# Editing an antibody Fv against PTS lactose/cellobiose transporter subunit IIA

Target, PTS lactose/cellobiose transporter subunit IIA: MENLEITAVTLISNAGMAKSAAFEALQCVKSGSKEEAFKKLEEGDAYFSEAHRIHADLIQREAAGEDIKASLLMMHTEDQLNSAEMIRSLVRELIDVLI

Starting Fv, with heavy (HC) and light (LC) chains each numbered sequentially: VH: QVQLVQSGAEVKKPGSSVKVSCKASGGDLDYFLIGWVRQAPGQGLEWVGSVIPILDKINYARKFQGRVTITADKSSNIAYMELTSLRFEDTAVYYCARENLVKVRSSGGVIGYTDQVWGQGTTVTVSS VL: QSALTQPPSASGSPGQSVTISCTGTYNDDGDPDSVSWYQQHAGKVPKLMIFEVSKRPSGVPDRFSGSKSGNTASLTVSGLQAEDEADYYCSSFDNNSLSEVFGGGTKLTVL

In silico complex, binder last:
């Protein structure tokens, strides 16, 4: 049986790594290195994709009838995934706008 | 980025205990696997144990069960490894590492690590 | 019981390729997809070179490659350079216990 706590922690940590990559990409824009900024942001894509994949799998399993128990930790996966998506999108726009 | 700074070298007598600290800066430890690995002089790497701090999920290598205690203080961002009943063969460099987990099986569980940050190591010398 | 066997040494000349083997026994009976390789220069902390058998972390040159056939994982260092001289360790991660086992290490000498 899957341990949902470890699954949640894995999602949260990967979302965090994606956010860190986005902030590092923003630092590259501050130095005027647009190409390096996009490269750093792309390094975060794998982390975000992993977090998103875990979340999508949980949603599909619940929709298929599996009892995915709610917990504060599981709810935290939602806010961490959302913040990572939002920050990545914002940084992508900032790279285009700031050069 | 994230750095792990370990406590300083220690010289201990047989039968005593040592507690090594591992403080993170530039990132937290809560949602990561924090591993402890040691290396005796001229020898290879040996896994001691690990913790996932937010879950207080702790695992020890069988060789060390009963003598090792691994903990983490989430408020201070410090992980600890305490080894008791020290023997001469416990002389080693002790490393902590923060490891990002990757889930590759749909049934859950972790099957790999990506992106590691290592502490500088703490030399523990057991001598009489 | 899980044990990882590596040759104690390996050598090659600059520009050549060297392959280091890591023969594992099963644990949860072969989760060899958890195989990692570490490089450790004398007096330095270990550095992760390969994870999940064949994947490279950011910043690791592509002349370091990993593969697996059966219960044997391999690290190949192509285009051998002087700075590749180091100790190399394989490791295997047990998904059930969240524990790790290391091979005995291979000293790579660049001739």
């Amino acid at each position: 049986m899957e341990n949902l706590e470890i699954t949640a922690v894995t999602l949260i940590s990967n979302a965090g790594m994606a956010k860190s990559a986005a902030f590092e990409a923003l630092q590259c824009v501050k130095s005027g290195s647009k190409e390096e900024a996009f490269k750093k942001l792309e390094e975060g894509d794998a982390y975000f994709s992993e977090a998103h994949r875990i979340h999508a799998d949980l949603i599909q399993r619940e929709a298929a009838g599996e009892d995915i128990k709610a917990s504060l930790l599981m709810m935290h996966t939602e806010d961490q995934l959302n913040s990572a998506e939002m920050i990545r999108s914002l940084v992508r726009e900032l790279i285009d706008v700031l050069i | 980025q994230v750095q792990l700074v370990q406590s300083g070298a220690e010289v201990k007598k047989p039968g005593s205990s040592v507690k090594v600290s591992c403080k993170a800066s530039g990132g937290d430890l809560d949602y990561f696997l924090i591993g402890w690995v040691r290396q005796a002089p001229g020898q290879g790497l040996e896994w001691v144990g690990s913790v996932i701090p937010i879950l207080d999920k702790i695992n020890y290598a069988r060789k060390f069960q009963g003598r090792v205690t691994i903990t983490a203080d989430k408020s201070s961002n410090i992980a600890y490894m305490e080894l008791t009943s020290l023997r001469f063969e416990d002389t080693a460099v002790y490393y902590c590492a923060r490891e990002n987990l990757v889930k590759v099986r749909s049934s859950g569980g972790v099957i790999g690590y990506t992106d590691q940050v290592w502490g500088q190591g703490t030399t523990v010398t057991v001598s009489s | 019981q899980s044990a990882l066997t590596q040759p104690p040494s390996a050598s090659g000349s600059p520009g050549q390729s060297v392959t280091i083997s890591c023969t594992g026994t099963y644990n949860d009976d072969g989760d060899p997809d958890s195989v990692s390789w570490y490089q450790q220069h004398a007096g330095k902390v270990p550095k992760l070179m390969i994870f999940e058998v064949s994947k490279r972390p950011s910043g690791v040159p592509d002349r370091f490659s990993g593969s697996k056939s059966g219960n044997t994982a391999s690290l190949t260092v192509s285009g051998l350079q002087a700075e590749d001289e180091a100790d190399y360790y394989c490791s295997s991660f047990d998904n059930n216990s969240l524990s790790e086992v290391f091979g005995g290490g291979t000293k790579l000498t660049v001739l």

All structures and effects here are computed predictions, with nothing measured in a lab.

## CDR-H1 and the start of CDR-H3

What does changing HC Tyr31 to Lys in CDR-H1 do?

Prediction: The edit is expected to reduce affinity sharply. The tyrosine rests against target Val9, Ile12 and His76 and hydrogen bonds to His76, whereas the mutant cannot be placed reliably. A flexible, charged chain probably substitutes poorly for a ring on this largely nonpolar patch. The starting design remains the baseline.

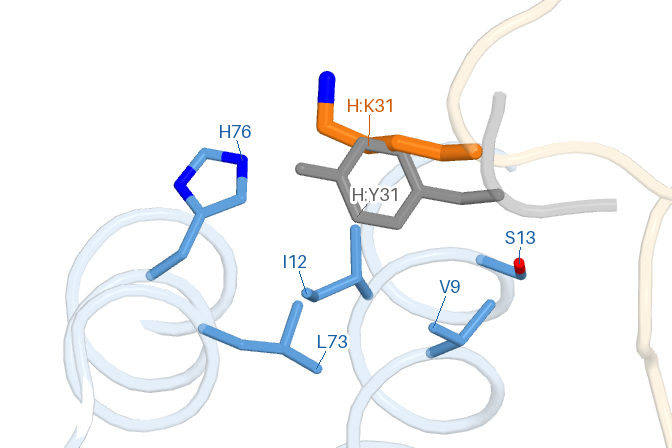
HC Tyr31 to Lys near target Val9, Ile12 and His76, with the old side chain gray, the new one orange and target residues blue. These views use one predicted model apiece and draw its polar contacts as dashes; the text follows the consensus of the predictions, so the two can differ.

What about HC Asn100 to Gln in CDR-H3?

Prediction: This is predicted to be neutral and is not kept. Asparagine hydrogen bonds to target Ser13 and Asn14; the longer glutamine touches both but bonds only to Ser13. HC Tyr31 gains a backbone hydrogen bond to target Ser13 while HC Asp115 loses its packing against target Tyr47, so gains and losses may cancel.

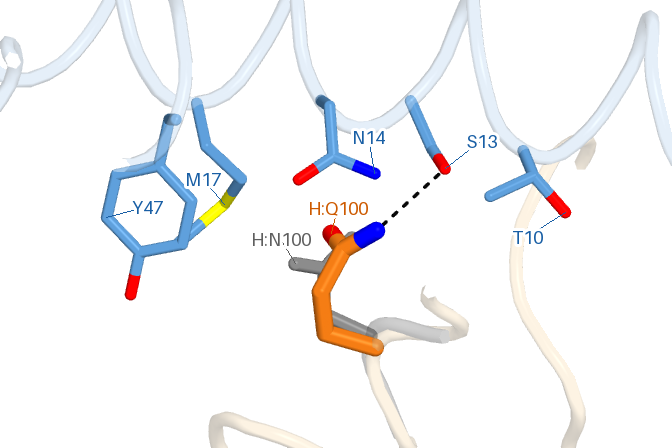
HC Asn100 to Gln beside target Ser13 and Asn14.

How does a mutant combining HC Tyr31 to Lys, Leu55 to Asn, Arg98 to Leu and Leu101 to Ile fare?

Prediction: It is predicted to be severely damaging, so the baseline stands. Beforehand, HC Leu55 covers target Glu5, Ile6 and Val9, HC Leu101 meets target Thr10 and Asn14, and HC Arg98 grazes target Met17. No dependable pose remains afterwards. The lysine edit does comparable harm alone, so the others cannot be judged.

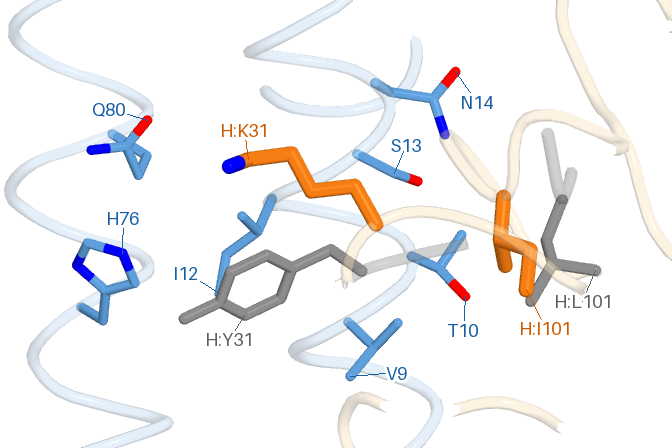
HC Tyr31 to Lys and Leu101 to Ile, overlaid on the baseline pose near target Val9, Thr10, Asn14 and His76.

## Along CDR-H3 and across to CDR-H2

What follows from HC Lys103 to Met, Val110 to Ser and Asp115 to Leu, all in CDR-H3?

Prediction: The set is predicted to be tolerated, without displacing the baseline. At HC 103, methionine gives up the salt bridge to target Glu2 but keeps the backbone hydrogen bonds to Glu50 and Arg53, still touches Ile54 and adds Thr10. HC 110 loses only faint contacts, and HC 115 loosens from target Met17 and Tyr47. The salt bridge appears dispensable in this combination.

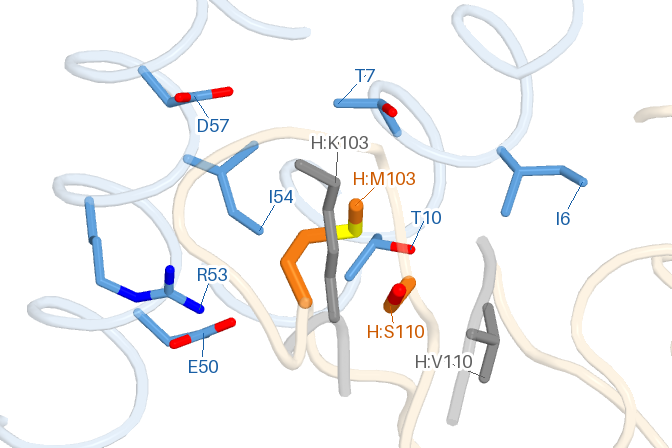
HC Lys103 to Met and Val110 to Ser among target Thr10, Glu50, Arg53 and Ile54.

What if HC Leu55 to Phe in CDR-H2 accompanies HC Asp115 to Ile and LC Ser58 to Arg?

Prediction: Affinity is expected to fall, and the edits are dropped. The phenylalanine trades target Ile6 for Leu73, and the isoleucine lets go of target Met17 and Tyr47. LC Arg58 forms a salt bridge with target Glu43 but approaches the like-charged Lys40. HC Asn100 also loses its hydrogen bonds to the target, and these losses plausibly outweigh the new contacts.

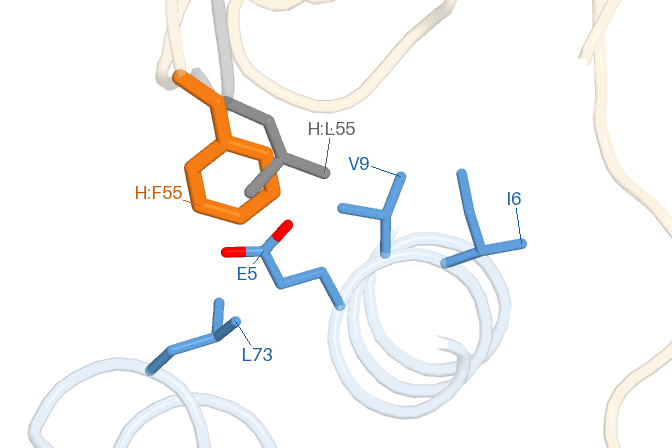
HC Leu55 to Phe beside target Glu5, Ile6, Val9 and Leu73.

How do HC Leu55 to Gln, Arg98 to Tyr and Ser107 to Asp behave with LC Ser58 to His?

Prediction: Together they are predicted to be strongly deleterious, and none is retained. Of the original residues, only HC Leu55 makes substantial target contact. A polar amide may suit target Ile6 and Val9 poorly, but with several edits and no trustworthy pose, the cause is uncertain.

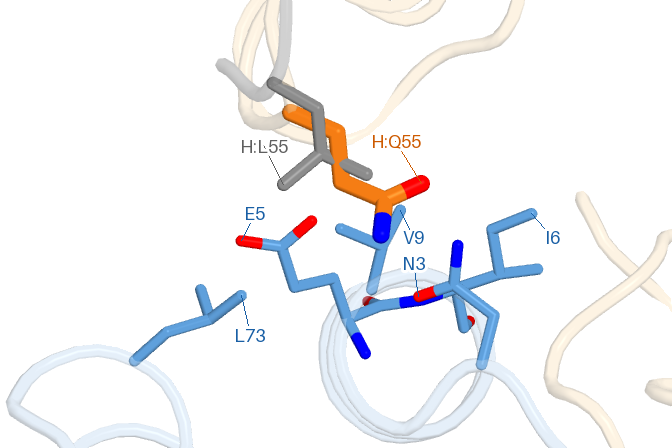
HC Leu55 to Gln, overlaid on the baseline pose near target Glu5, Ile6 and Val9.

## CDR-H1 and its neighboring loops

What is the effect of HC Tyr31 to Arg?

Prediction: It is expected to reduce affinity, leaving the baseline in place. Arginine hydrogen bonds to target Ser13 but abandons Val9, Ile12 and His76. The binder shifts, giving HC Val102 new contacts while HC Phe32 comes off target Ser13 and Met17. These gains apparently cannot replace the aromatic packing.

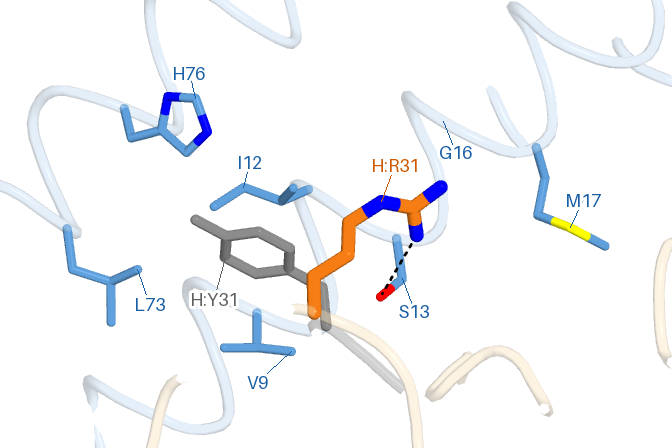
HC Tyr31 to Arg near target Val9, Ile12, Ser13 and His76.

And HC Tyr31 to Glu?

Prediction: This edit is predicted to be deleterious and is set aside. Glutamate keeps only target Ile12, and HC Lys103 loses its backbone hydrogen bonds to target Glu50 and Arg53. Since either charge does harm at HC 31, losing the tyrosine ring is the likeliest shared cause.

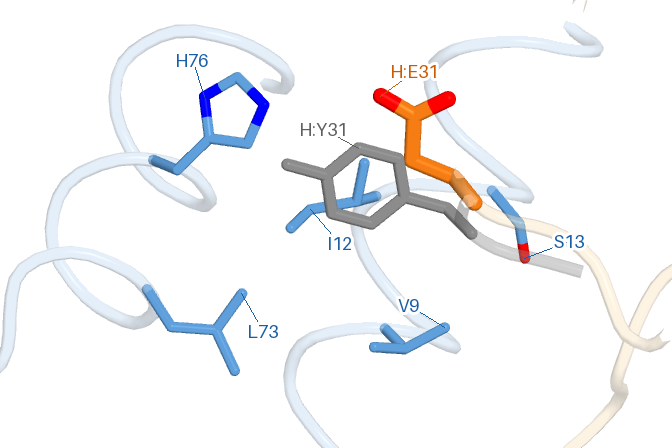
HC Tyr31 to Glu near target Val9, Ile12 and His76.

What comes of HC Phe32 to Tyr, Lys57 to Ile, Arg98 to Met and Gly108 to Asn, spanning all three heavy loops?

Prediction: A large loss of affinity is expected, so the baseline holds. The tyrosine preserves packing against target Ser13 and Met17 and adds a hydrogen bond to the Ser13 backbone. However, the binder moves, HC 57 leaves target Ile6, and backbone bonds from CDR-H3 to target Asn14, Glu50 and Arg53 disappear. No single edit can be blamed.

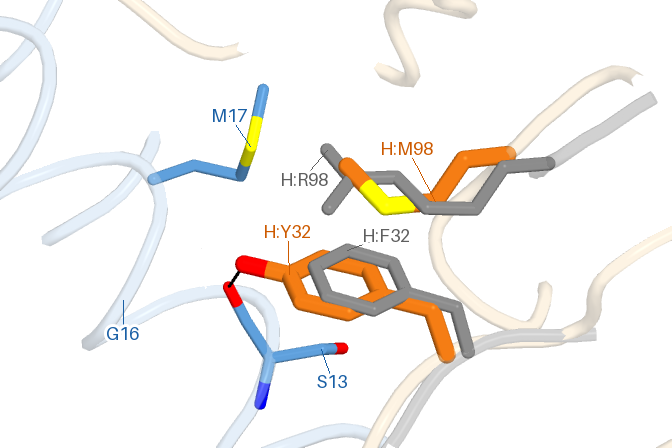
HC Phe32 to Tyr and Arg98 to Met beside target Ser13, Gly16 and Met17.

How does the combination of HC Leu55 to Phe, Asn100 to Tyr and Ser107 to Tyr compare?

Prediction: It is predicted to be highly damaging and is discarded. No credible complex emerges. Bulky rings may crowd the helix where HC Leu55 meets target Val9 and HC Asn100 bonds to target Ser13 and Asn14; HC Ser107 has no stable contact to lose.

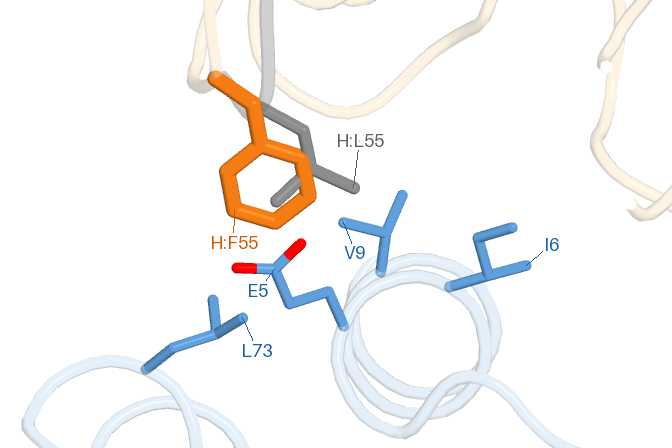
HC Leu55 to Phe with target Glu5, Ile6, Val9 and Leu73.

## CDR-H3 and the light chain

What happens with HC Glu99 to Leu and Gly109 to Arg in CDR-H3, plus LC Asp31 to Pro in CDR-L1?

Prediction: This mutant is predicted to be beneficial and becomes the baseline. None of these positions steadily touches the target before or after. Instead, HC Val102 gains a backbone hydrogen bond to target Asn14, HC Val104 meets target Thr10, and HC Lys103 exchanges its backbone bonds for packing against target Glu50. The benefit may come indirectly from a rearranged CDR-H3.

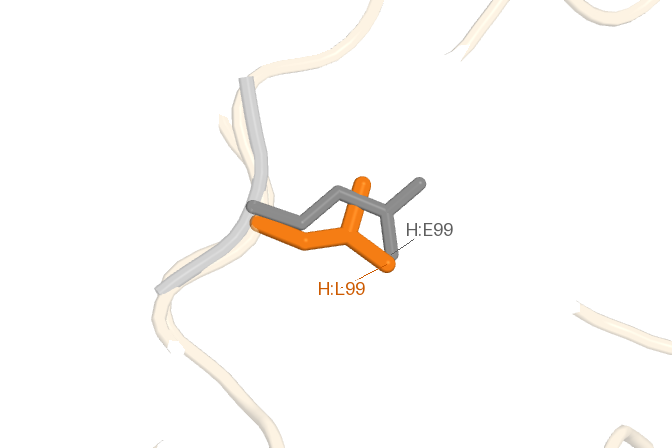
HC Glu99 to Leu, with no target residue near enough to draw.

On this baseline, what do HC Asn100 to Gln, Val102 to Tyr, Val104 to Leu and Gly108 to Pro do?

Prediction: They are expected to enhance affinity, and all are carried forward. HC Gln100 keeps the hydrogen bond to target Ser13 and adds packing, while HC Tyr31 also engages that serine. HC 102 moves from target Asn14 and Tyr47 to Glu50, with which HC Lys103 regains a backbone bond. HC 104 and 108 lose their hydrogen bonds and merely brush target Arg53. A closer fit around Ser13 may help, though the glutamine alone is neutral in the starting design.

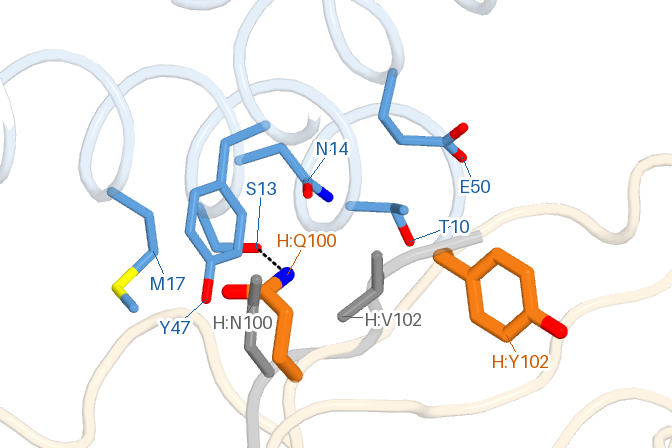
HC Asn100 to Gln and Val102 to Tyr near target Ser13, Asn14, Tyr47 and Glu50.

What results from HC Ile54 to Phe in CDR-H2 with HC Leu101 to Tyr, Leu104 to Gln and Arg109 to Trp?

Prediction: The mutant is predicted to be strongly deleterious and is not adopted. In an altered pose, the phenylalanine reaches target Leu73, and HC 109 swaps target Arg61 for Thr7 and Thr10. HC 101 loses both target Thr10 and its backbone bond to Asn14, and contacts around Ser13 weaken. The new aromatic contacts seem unable to offset that disruption.

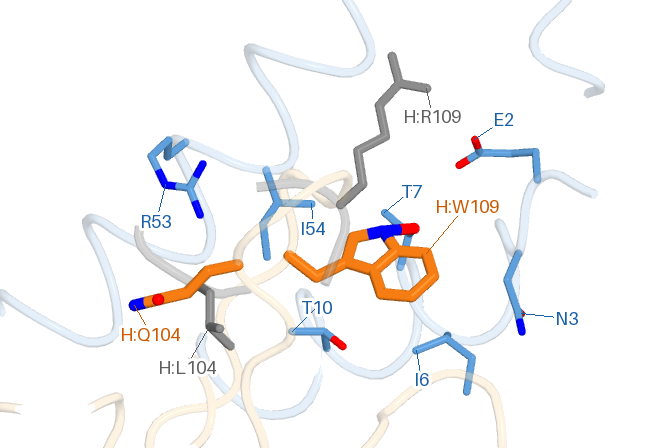
HC Arg109 to Trp and Leu104 to Gln near target Thr7, Thr10 and Arg53, with the old binder overlaid on the new pose.

What does LC Lys55 to Arg in CDR-L2 do?

Prediction: The edit is predicted to be advantageous and joins the baseline. It conserves the positive charge, and neither side chain makes lasting contact with the target, so the contacts do not explain the gain.

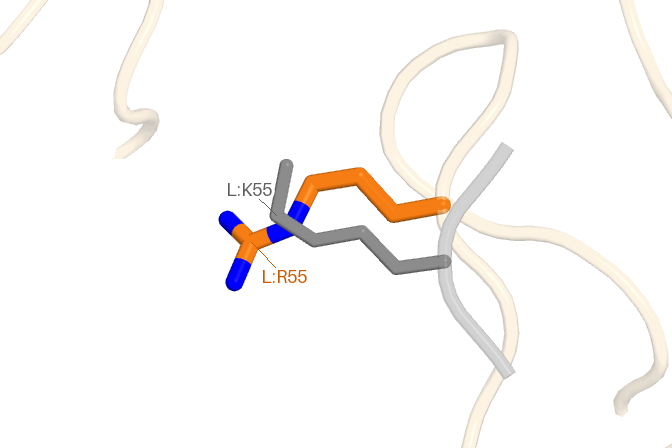
LC Lys55 to Arg, with no target residue within drawing range.

How does a mutant with HC Leu55 to Asp, Gln100 to Asn, Leu101 to Pro and Asp115 to Ser fare?

Prediction: Affinity is expected to drop steeply, and the baseline is unchanged. Without a reliable pose, any reason is tentative. Aspartate would put a negative charge near target Glu5, proline could distort the backbone that bonds to target Asn14, and serine might fall short of target Tyr47.

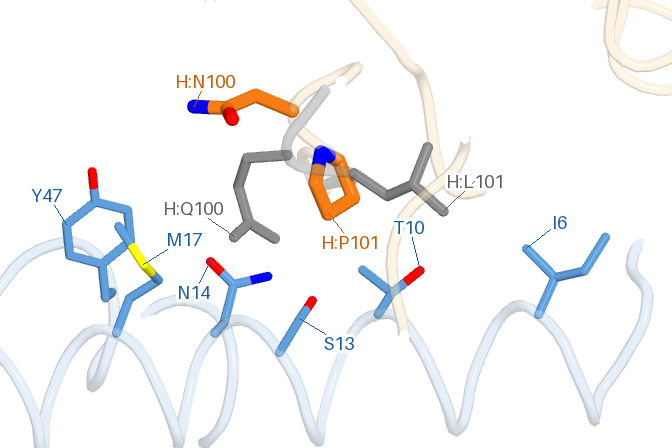
HC Leu101 to Pro and Gln100 to Asn, overlaid on the baseline pose near target Thr10, Ser13 and Asn14.

What about HC Phe32 to Arg, Gln100 to Lys, Tyr102 to Phe and Arg109 to Tyr?

Prediction: These edits are predicted to be very damaging and are left out. The binder repositions: HC 32 only skims target Ser13 and Met17, HC 100 loses its bond to Ser13, HC 102 leaves target Glu50, and HC 109 forfeits a salt bridge to target Glu66. Placing two positive charges against an uncharged stretch of helix is one possible cause.

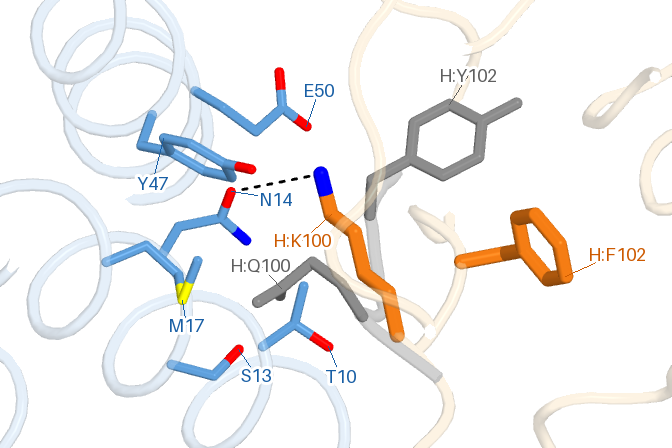
HC Gln100 to Lys and Tyr102 to Phe near target Thr10, Ser13, Asn14 and Glu50.

## The whole interface

The best design carries HC Glu99 to Leu, Asn100 to Gln, Val102 to Tyr, Val104 to Leu, Gly108 to Pro and Gly109 to Arg, with LC Asp31 to Pro and Lys55 to Arg. Its interface is confidently modelled, and it is predicted to bind far better than the starting design.

Final sequence: VH: QVQLVQSGAEVKKPGSSVKVSCKASGGDLDYFLIGWVRQAPGQGLEWVGSVIPILDKINYARKFQGRVTITADKSSNIAYMELTSLRFEDTAVYYCARLQLYKLRSSPRVIGYTDQVWGQGTTVTVSS VL: QSALTQPPSASGSPGQSVTISCTGTYNDDGPPDSVSWYQQHAGKVPKLMIFEVSRRPSGVPDRFSGSKSGNTASLTVSGLQAEDEADYYCSSFDNNSLSEVFGGGTKLTVL

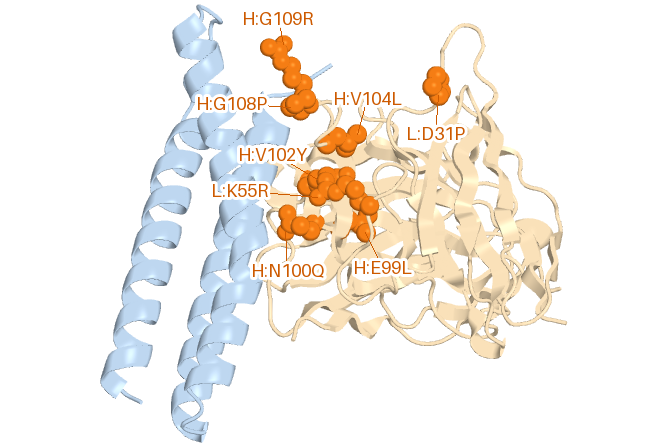
The final complex, with the target pale blue, the binder pale orange and side chains that differ from the start as orange spheres.

The predictions favor nonpolar cover along the target helix from Ile6 to Met17. The clearest preference is tyrosine at HC 31, against target Val9, Ile12 and neighboring His76. HC Phe32, Ile52, Leu55 and Leu101 extend that cover, although none is tested alone. An uncharged amide at HC 100 suits target Ser13.

They also favor a CDR-H3 shape that lets the backbones of HC 101 and 103 bond to target Asn14, Glu50 and Arg53. Around these, the final model pairs HC Tyr102 with target Glu50, HC Arg109 with target Glu66, and HC Asp115 with target Tyr47. Positions without direct contact, such as LC 55, can matter too.

The predictions argue against either charge at HC 31. Less directly, because the evidence comes from combined edits, they discourage replacing HC Phe32, Leu55, Arg98 or Leu101, or putting a ring or a positive charge at HC 100.